Designing a minibinder for 8-oxo-dGTP diphosphatase

This site on a gammaproteobacterial 8-oxo-dGTP diphosphatase poses a problem of mixed chemistry. An exposed strand edge offers backbone hydrogen bonds, while the neighboring helices and loops present nonpolar patches among charged side chains. A binder has to cover those patches without stranding polar groups away from water. All structures here were modeled, so every effect on binding should be read as a prediction.

Target sequence: MAVHVAVGVILDQDRNILLARRAPQSHQGGLWEFPGGKVEAGESLELALRRELREELGITIGRTSALLEITHDYGDKAVLLDVHMVWDFTGEAQGLEGQPLAWVAAEELTRYQFPAANVPIVDAVMKLFKG

Starting binder, 94 residues: LREATLTVRYRGRTIDYQIPTPDPDADDDDAAIGQPLSDDPDESIFVTIAFRGDTAHAQLFNAEGESKVKTLPGARREDLNRDKLRRIFANERF

Here is the predicted structure of the unmutated complex.
Amino acid sequence: MAVHVAVGVILDQDRNILLARRAPQSHQGGLWEFPGGKVEAGESLELALRRELREELGITIGRTSALLEITHDYGDKAVLLDVHMVWDFTGEAQGLEGQPLAWVAAEELTRYQFPAANVPIVDAVMKLFKG
Amino acid sequence: LREATLTVRYRGRTIDYQIPTPDPDADDDDAAIGQPLSDDPDESIFVTIAFRGDTAHAQLFNAEGESKVKTLPGARREDLNRDKLRRIFANERF
């Protein structure tokens, strides 16, 4: 039984990707992640993304499309990361929970450290924008 | 180190990775970190790093989920940047 988590790869007009940093204080090497949150009972993935990204960032998302799924199975717990591209949005992204934000070009993503489970997302995004 | 299965479903392919996971008593959920090591977007090579005590366990993965492990006694997270990891695995092939 996996916890279903919606994850957004959010693009601005310059095709920079939005990353958020966990916790408001500096940590060991500054781990970064893609915004998102748990999908609630009876909630579609798109509705969960819309709700979470409004709450966390203050934006209203537009067009989305599926990118990949990641199941992280710890044995006694499992998480499904349901990852979608967010191609446009309205509003100004702000770390409304106190989290730092960064807008990062795809070719610069390798300068950031991520939780191990999120690296396939980074790899897929870099492949989308090669060239 | 505990193991976790990371199953990635992308463009009709499914790949399982056996990644190290942190001590369950650790403070953060994802003590293991990772990053891509290839500049070639057609090649999926990445590393994960997990700490146990003062030793880093670096694990290099290919696109098929095969891995190679190196232990790095005394290594600190801030010292394991991408360039250093590329040097550490420079002679490894699958």

The starting design, which was the first lead, paired its first strand with target Glu69 to Asp73. Substitutions always refer to the binder, and each candidate was made from and compared with the current lead.

Candidate 1. With L6F, D28E, I33T and P41G, the design came out far behind in the prediction. Binder Leu6 had nestled among target Ile70, His72, Ala117 and Pro120, and binder Ile33 had rested on target Leu31. The variant could not be placed reliably, so the cause remained open.

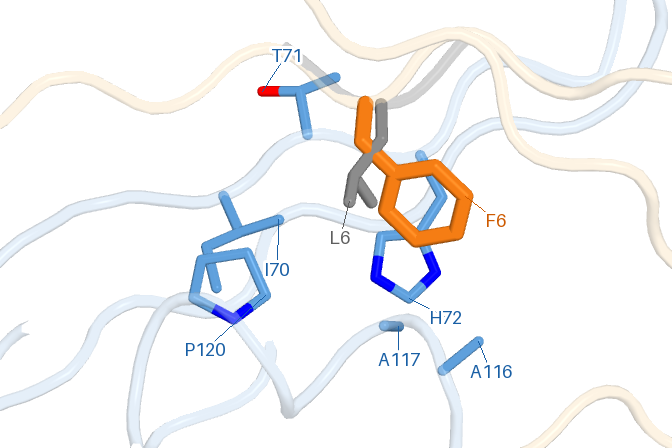
L6F is shown near target Ile70, His72 and Pro120, with the old side chain gray, the new one orange and target residues blue. Each close-up shows one of several predicted models, with close polar atoms joined by dashes; some don't hold up in repeat predictions, and the text doesn't count them.

Candidate 2. R9E, D30E, R77K and L80P gave what was expected to be a much weaker binder. Binder Arg9 had formed a salt bridge with target Glu69, whereas the other positions made little contact. A glutamate there might repel Glu69, though no dependable complex emerged to support this.

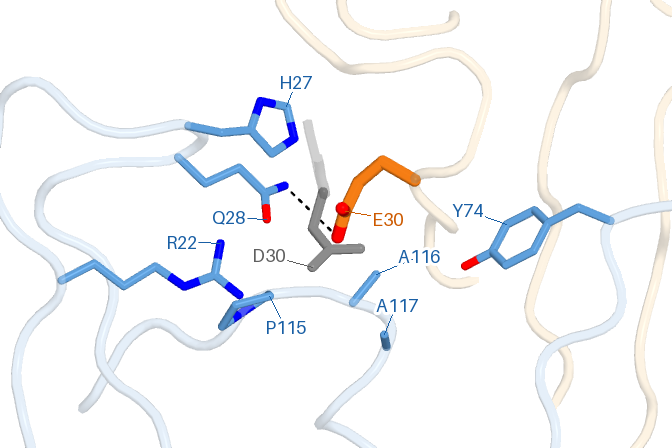
D30E is shown with target His27, Gln28 and Tyr74.

Candidate 3. The combination L6I, T7N, I33V and Q35R fell far behind in the prediction. Binder Asn7 preserved the backbone pairing with target Thr71, and binder Arg35 reached target Gln113. Of leucine's former partners, however, binder Ile6 retained only target His72. Isoleucine branches closer to the backbone and may have fitted this hollow poorly.

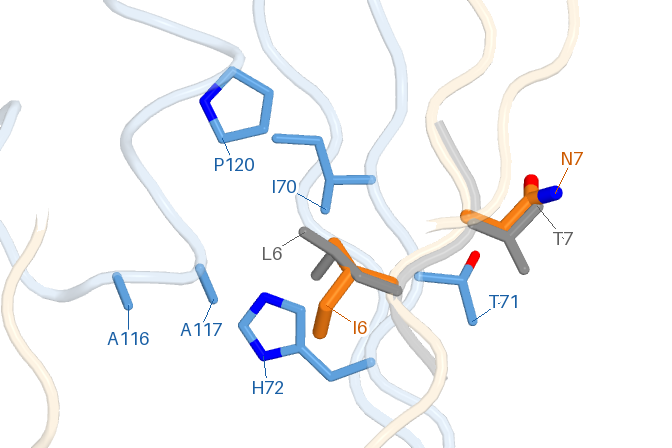
L6I and T7N are shown with target Ile70, Thr71 and His72.

Candidate 4. A4K, T7D, D28E and I33E were expected to weaken binding greatly. They placed charges where binder Thr7 had paired with target Thr71 and binder Ile33 had covered target Leu31. Charge beside that leucine could have been costly, but the binding mode was too uncertain to tell.

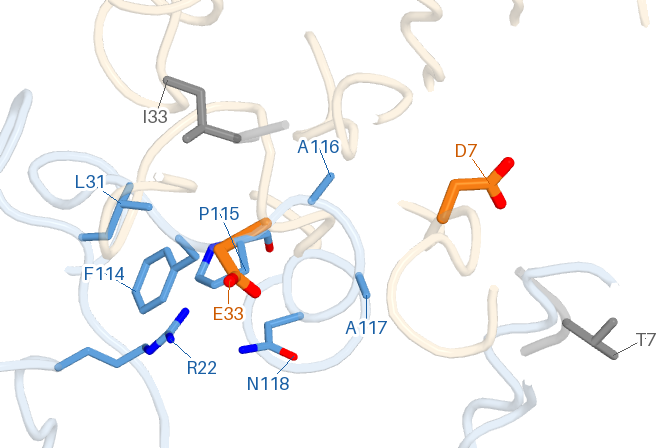
I33E and T7D, overlaid on the earlier design's pose, are shown with target Leu31, Phe114 and Pro115.

Candidate 5. Carrying L6R, A32Q and P41V, this design came out behind in the prediction. Binder Arg6 still lay against target Ile70 and His72 and hydrogen-bonded to the Ala116 backbone, but it left Ala117 and Pro120. Binder Val41 gained contact with target Lys127 and Lys130. Those additions may not have paid for a charge in a largely nonpolar hollow.

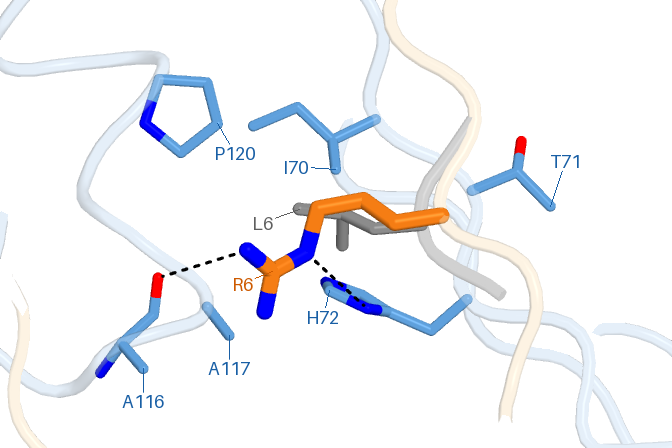
L6R is shown with target Ile70, His72 and Ala116.

Candidate 6. T5H, R9N, Y10M and I33M yielded a much weaker predicted binder. Strand pairing survived, and binder Met33 added contact with target Gln113. However, binder Asn9 lacked the salt bridge to target Glu69, and binder Met10 touched target Leu68 without reaching Leu67 or Ala124. Backbone pairing apparently needed support from the side chains.

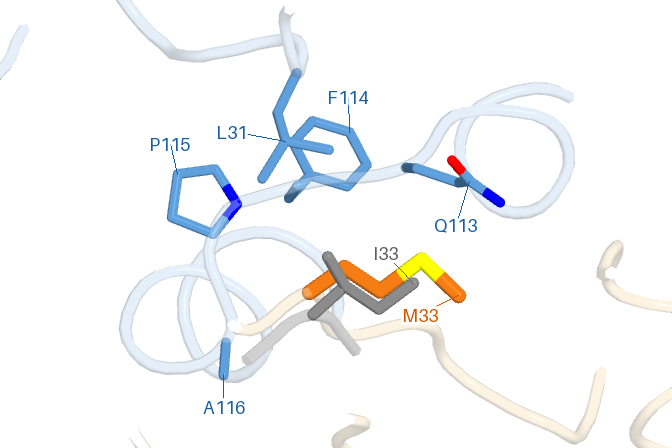
I33M is shown with target Leu31 and Gln113.

Candidate 7. Y10R, A32F, I33V and Q35L left the prediction about level. Binder Arg10 gave up target Leu67 but stayed against Leu68 and Ala124, probably through its long aliphatic stem. Binder Phe32 kept the backbone bond to target Ala116, and binder Val33 still covered target Leu31. The current lead was retained.

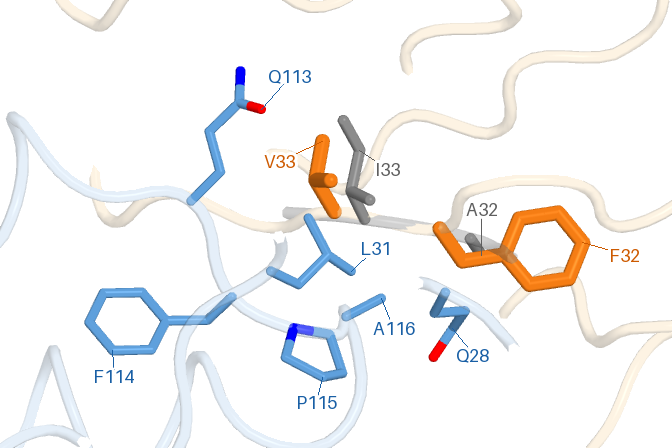
I33V and A32F are shown with target Leu31, Pro115 and Ala116.

Candidate 8. After A4F, D42S and F46P, the design trailed far behind in the prediction, with no trustworthy placement on the target. Binder Phe46 had rested on target Val119 from within a strand. Proline lacks a backbone NH and may have disrupted that strand, although its effect was not isolated.

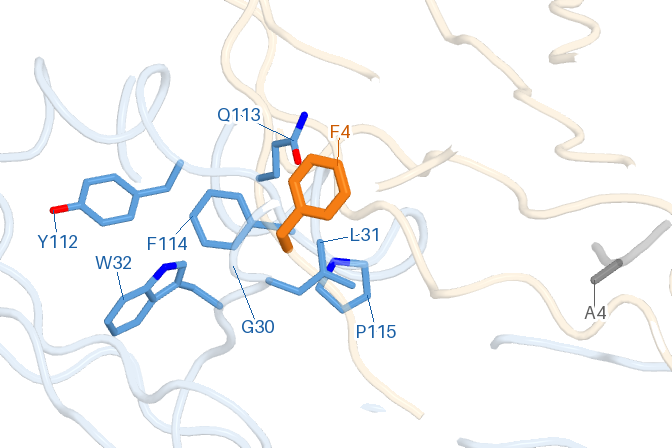
A4F, overlaid on the earlier design's pose, is shown with target Leu31, Trp32 and Phe114.

Candidate 9. R2K, T7E and E43D produced what was expected to be a stronger binder. Binder Lys2 lost arginine's bonds to the target's Tyr74 backbone and Asp76, binder Glu7 kept the pairing with target Thr71, and binder Asp43 made no lasting contact. Elsewhere, binder Ile33 and Gln35 engaged target Gln113, and binder Pro36 met target Phe114. The substituted residues' own contacts did not explain the gain. This became the current lead, carrying all three substitutions.

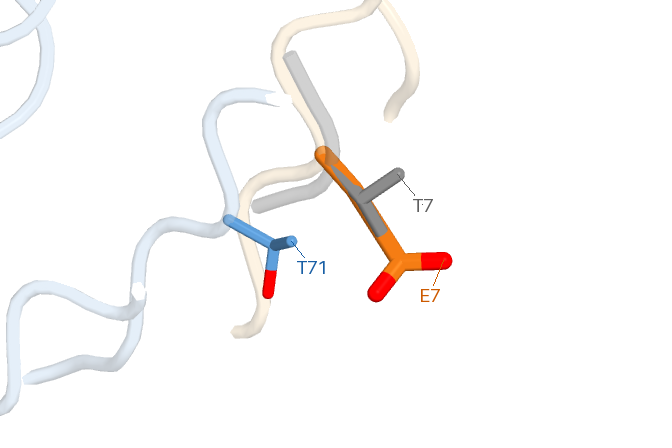
T7E is shown with target Thr71.

Candidate 10. T5V, L6F, I33V and R82Y put the design far behind in the prediction. They altered binder Thr5, paired with target Asp73, the nonpolar contacts of binder Leu6 and Ile33, and binder Arg82, hydrogen-bonded to target Thr110. The modeled complex was too doubtful to show which mattered.

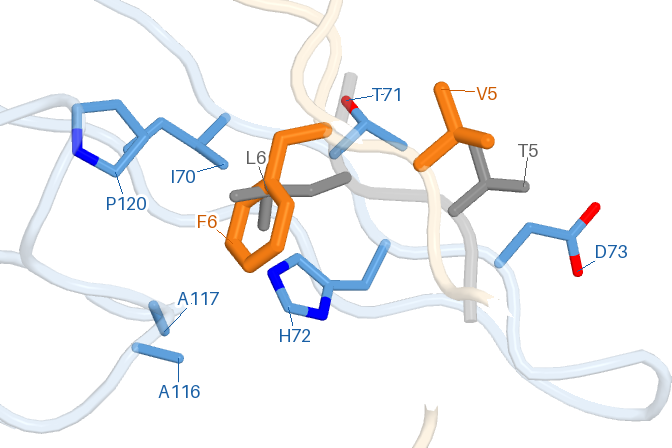
L6F and T5V are shown with target Ile70, His72 and Asp73.

Candidate 11. With A4S, E7T, A32P and P36M, the design came out ahead in the prediction. Binder Ser4 stayed against target Tyr74 and added a hydrogen bond to His72, a plausible benefit of a small hydroxyl group. Binder Pro32 kept the backbone bond to target Ala116, which its carbonyl could still accept. Binder Met36 remained on target Thr110 but exchanged Phe114 and Val122 for Asp123, while binder Pro41 gained a backbone bond to target Lys127. No single substitution could be credited. This became the current lead, with binder Thr7 restored and R2K and E43D retained.

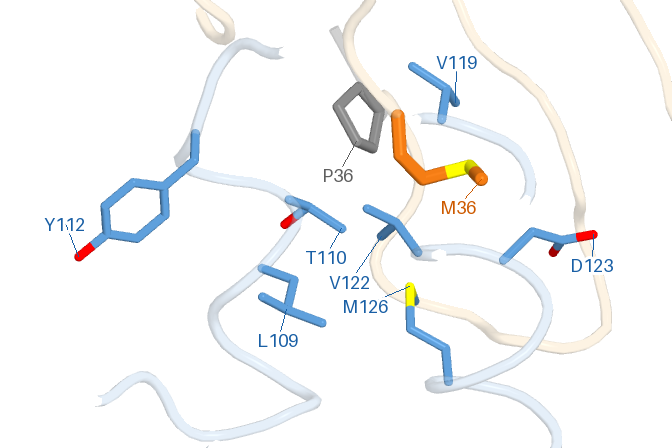
P36M is shown with target Thr110, Val122 and Asp123.

Candidate 12. L6E, D28L, D29S and D39L made for a much weaker predicted binder. Binder Glu6 hydrogen-bonded to target His72 but lost Ala117, and its carboxylate sat in mostly nonpolar surroundings, probably at a cost in hydration. Binder Ser29 also let go of target His27, and binder Leu39 could not keep aspartate's hydrogen bond to target Thr110.

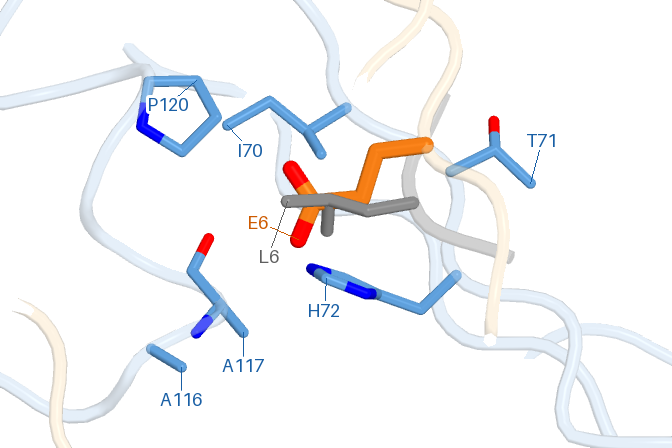
L6E is shown with target Ile70, His72 and Pro120.

Candidate 13. The set V8Q, D30G, F46Q and R82A landed far behind in the prediction. Binder Gln8 and Gln46 still touched target Pro120 and Val119, respectively, but brought polar amides to nonpolar surfaces. Binder Ala82 removed a positive charge near target Arg111 and also lost the hydrogen bond to Thr110. Any electrostatic relief seemed to be outweighed.

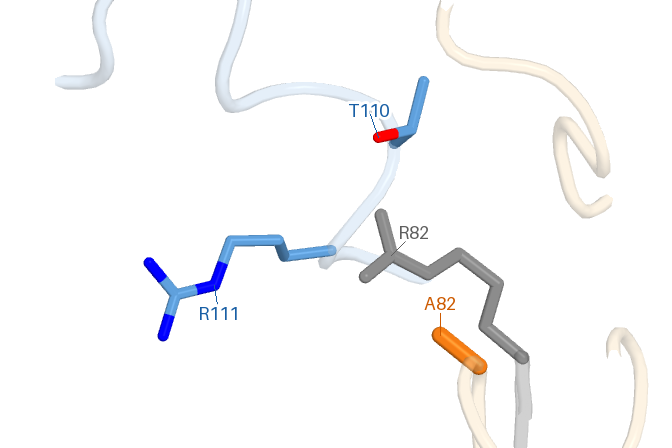
R82A is shown with target Thr110 and Arg111.

Candidate 14. M36P, S44G and T48F were expected to give a weaker binder. Binder Pro36 regained target Phe114 and Val122, and binder Phe48 settled onto target Ala116 and Val119. Binder Gly44, however, lacked serine's hydrogen bonds to target Asp123 and Lys127, and the backbone bond from binder Pro41 disappeared. That polar network may have been worth more than the added nonpolar contact.

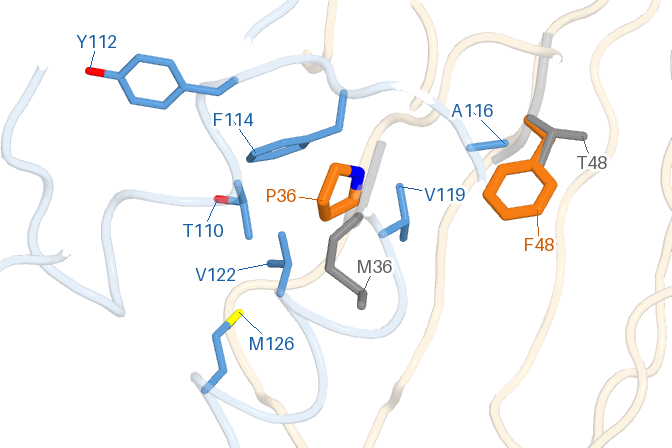
M36P and T48F are shown with target Thr110, Phe114, Ala116 and Val119.

Candidate 15. Bearing L6F, Y10Q and L80A, the design came out far behind in the prediction. Binder Phe6 kept all of leucine's partners and added target Ala116, so lost contact there was not the explanation. Binder Gln10 held only target Leu68, giving up Leu67 and Ala124, much as methionine had. That loss may have contributed, as may crowding by the phenyl ring.

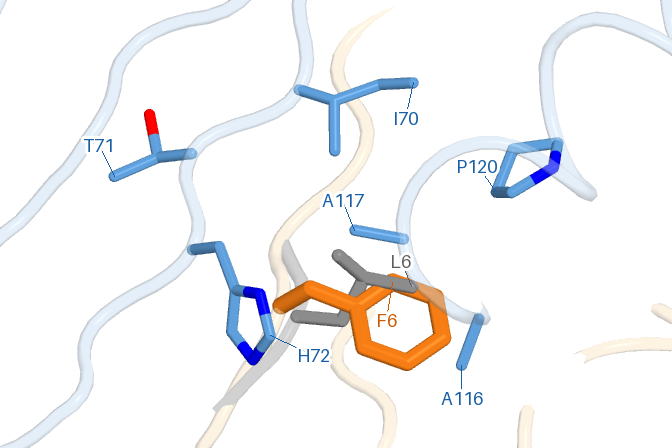
L6F is shown with target Ile70, His72, Ala116 and Pro120.

Candidate 16. Q35H, S38N and N81L resulted in a much weaker expected binder. Binder His35 still bonded to target Gln113 but lost glutamine's hold on the Thr110 backbone and Tyr112. The other substituted positions remained peripheral, although binder Leu80 lost its backbone bond to target Gln113. Glutamine's flexible amide probably bridged this stretch better than a rigid ring.

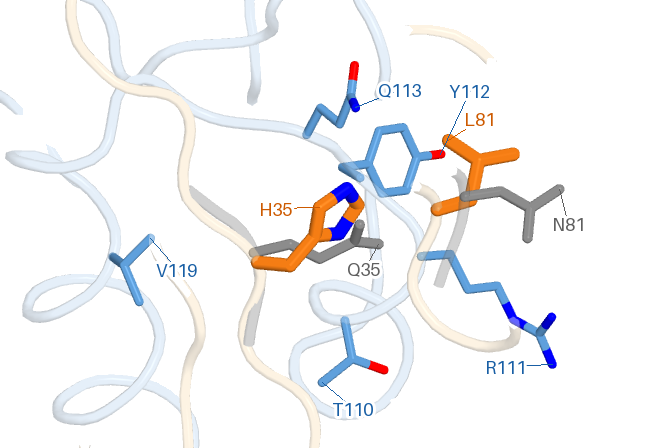
Q35H and N81L are shown with target Thr110, Tyr112 and Gln113.

Candidate 17. D28T, Q35R, D39Y and F46Y left the design far behind in the prediction. Binder Tyr46 added a hydrogen bond to target Asp123, and binder Tyr39 reached target Met126 and Lys127. Yet binder Arg35 traded glutamine's hydrogen bonds for one to the target's Arg111 backbone, and neither binder position 35 nor 39 still bonded to target Thr110. The new contacts apparently did not compensate.

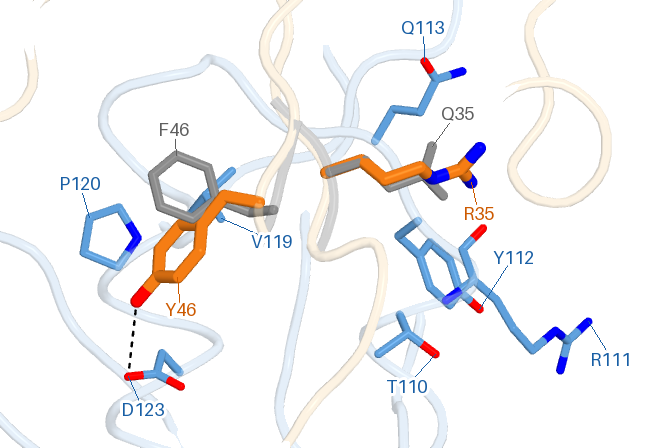
Q35R and F46Y are shown with target Arg111, Gln113, Val119 and Asp123.

Candidate 18. With R9M, D30Q and L80S, a weaker binder was expected. Binder Met9 and Ser80 kept their backbone bonds to target Glu69 and Gln113, respectively, but the Glu69 salt bridge was gone. That loss was a plausible cause, though bonds from binder Pro41 and Arg77 also vanished.

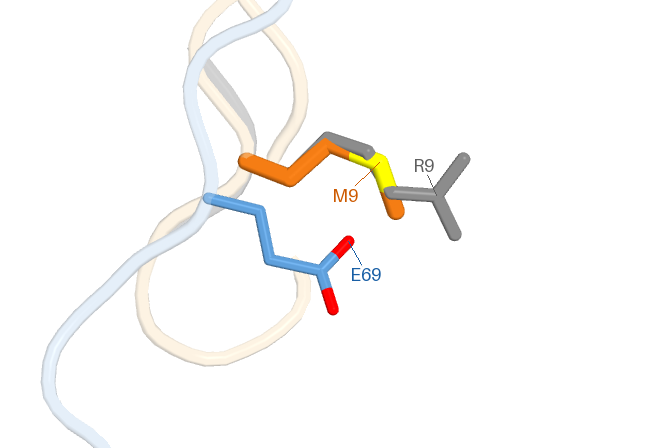
R9M is shown with target Glu69.

Candidate 11 was the best design overall. It differed from the start by R2K, A4S, A32P, P36M and E43D, came out far ahead of it in the prediction, and had a confidently modeled interface.

Final binder sequence: LKESTLTVRYRGRTIDYQIPTPDPDADDDDAPIGQMLSDDPDDSIFVTIAFRGDTAHAQLFNAEGESKVKTLPGARREDLNRDKLRRIFANERF

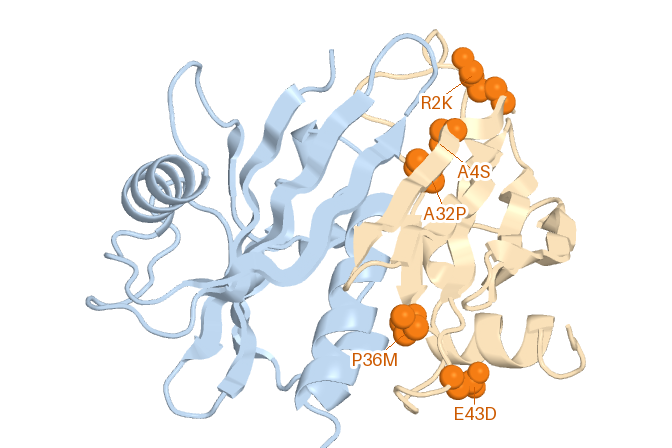
The whole final complex is shown with the target pale blue, the binder pale orange and side chains that differ from the start as orange spheres.

For this target, the predictions favored backbone pairing from binder positions 5, 7 and 9 to target Asp73, Thr71 and Glu69, and from binder positions 32 and 34 to target Ala116 and Phe114. Side chains mattered alongside it: leucine at binder position 6 against target Ile70, His72 and Pro120, arginine at 9 opposite target Glu69, and a long or aromatic residue at 10 that reached target Ala124. Nonpolar residues at binder positions 8, 33 and 46 suited target Pro120, Leu31 and Val119.

Around that core, the predictions favored hydrogen-bonding residues, with binder Ser4 at target His72, binder Gln35, Asp39 and Arg82 at target Thr110, and binder Ser44 at target Asp123 and Lys127. They argued against replacing binder Leu6 with charged, aromatic or beta-branched residues, removing the Glu69 salt bridge, or trading established hydrogen bonds for bulk. Because substitutions always came in groups, each of these preferences remained an inference.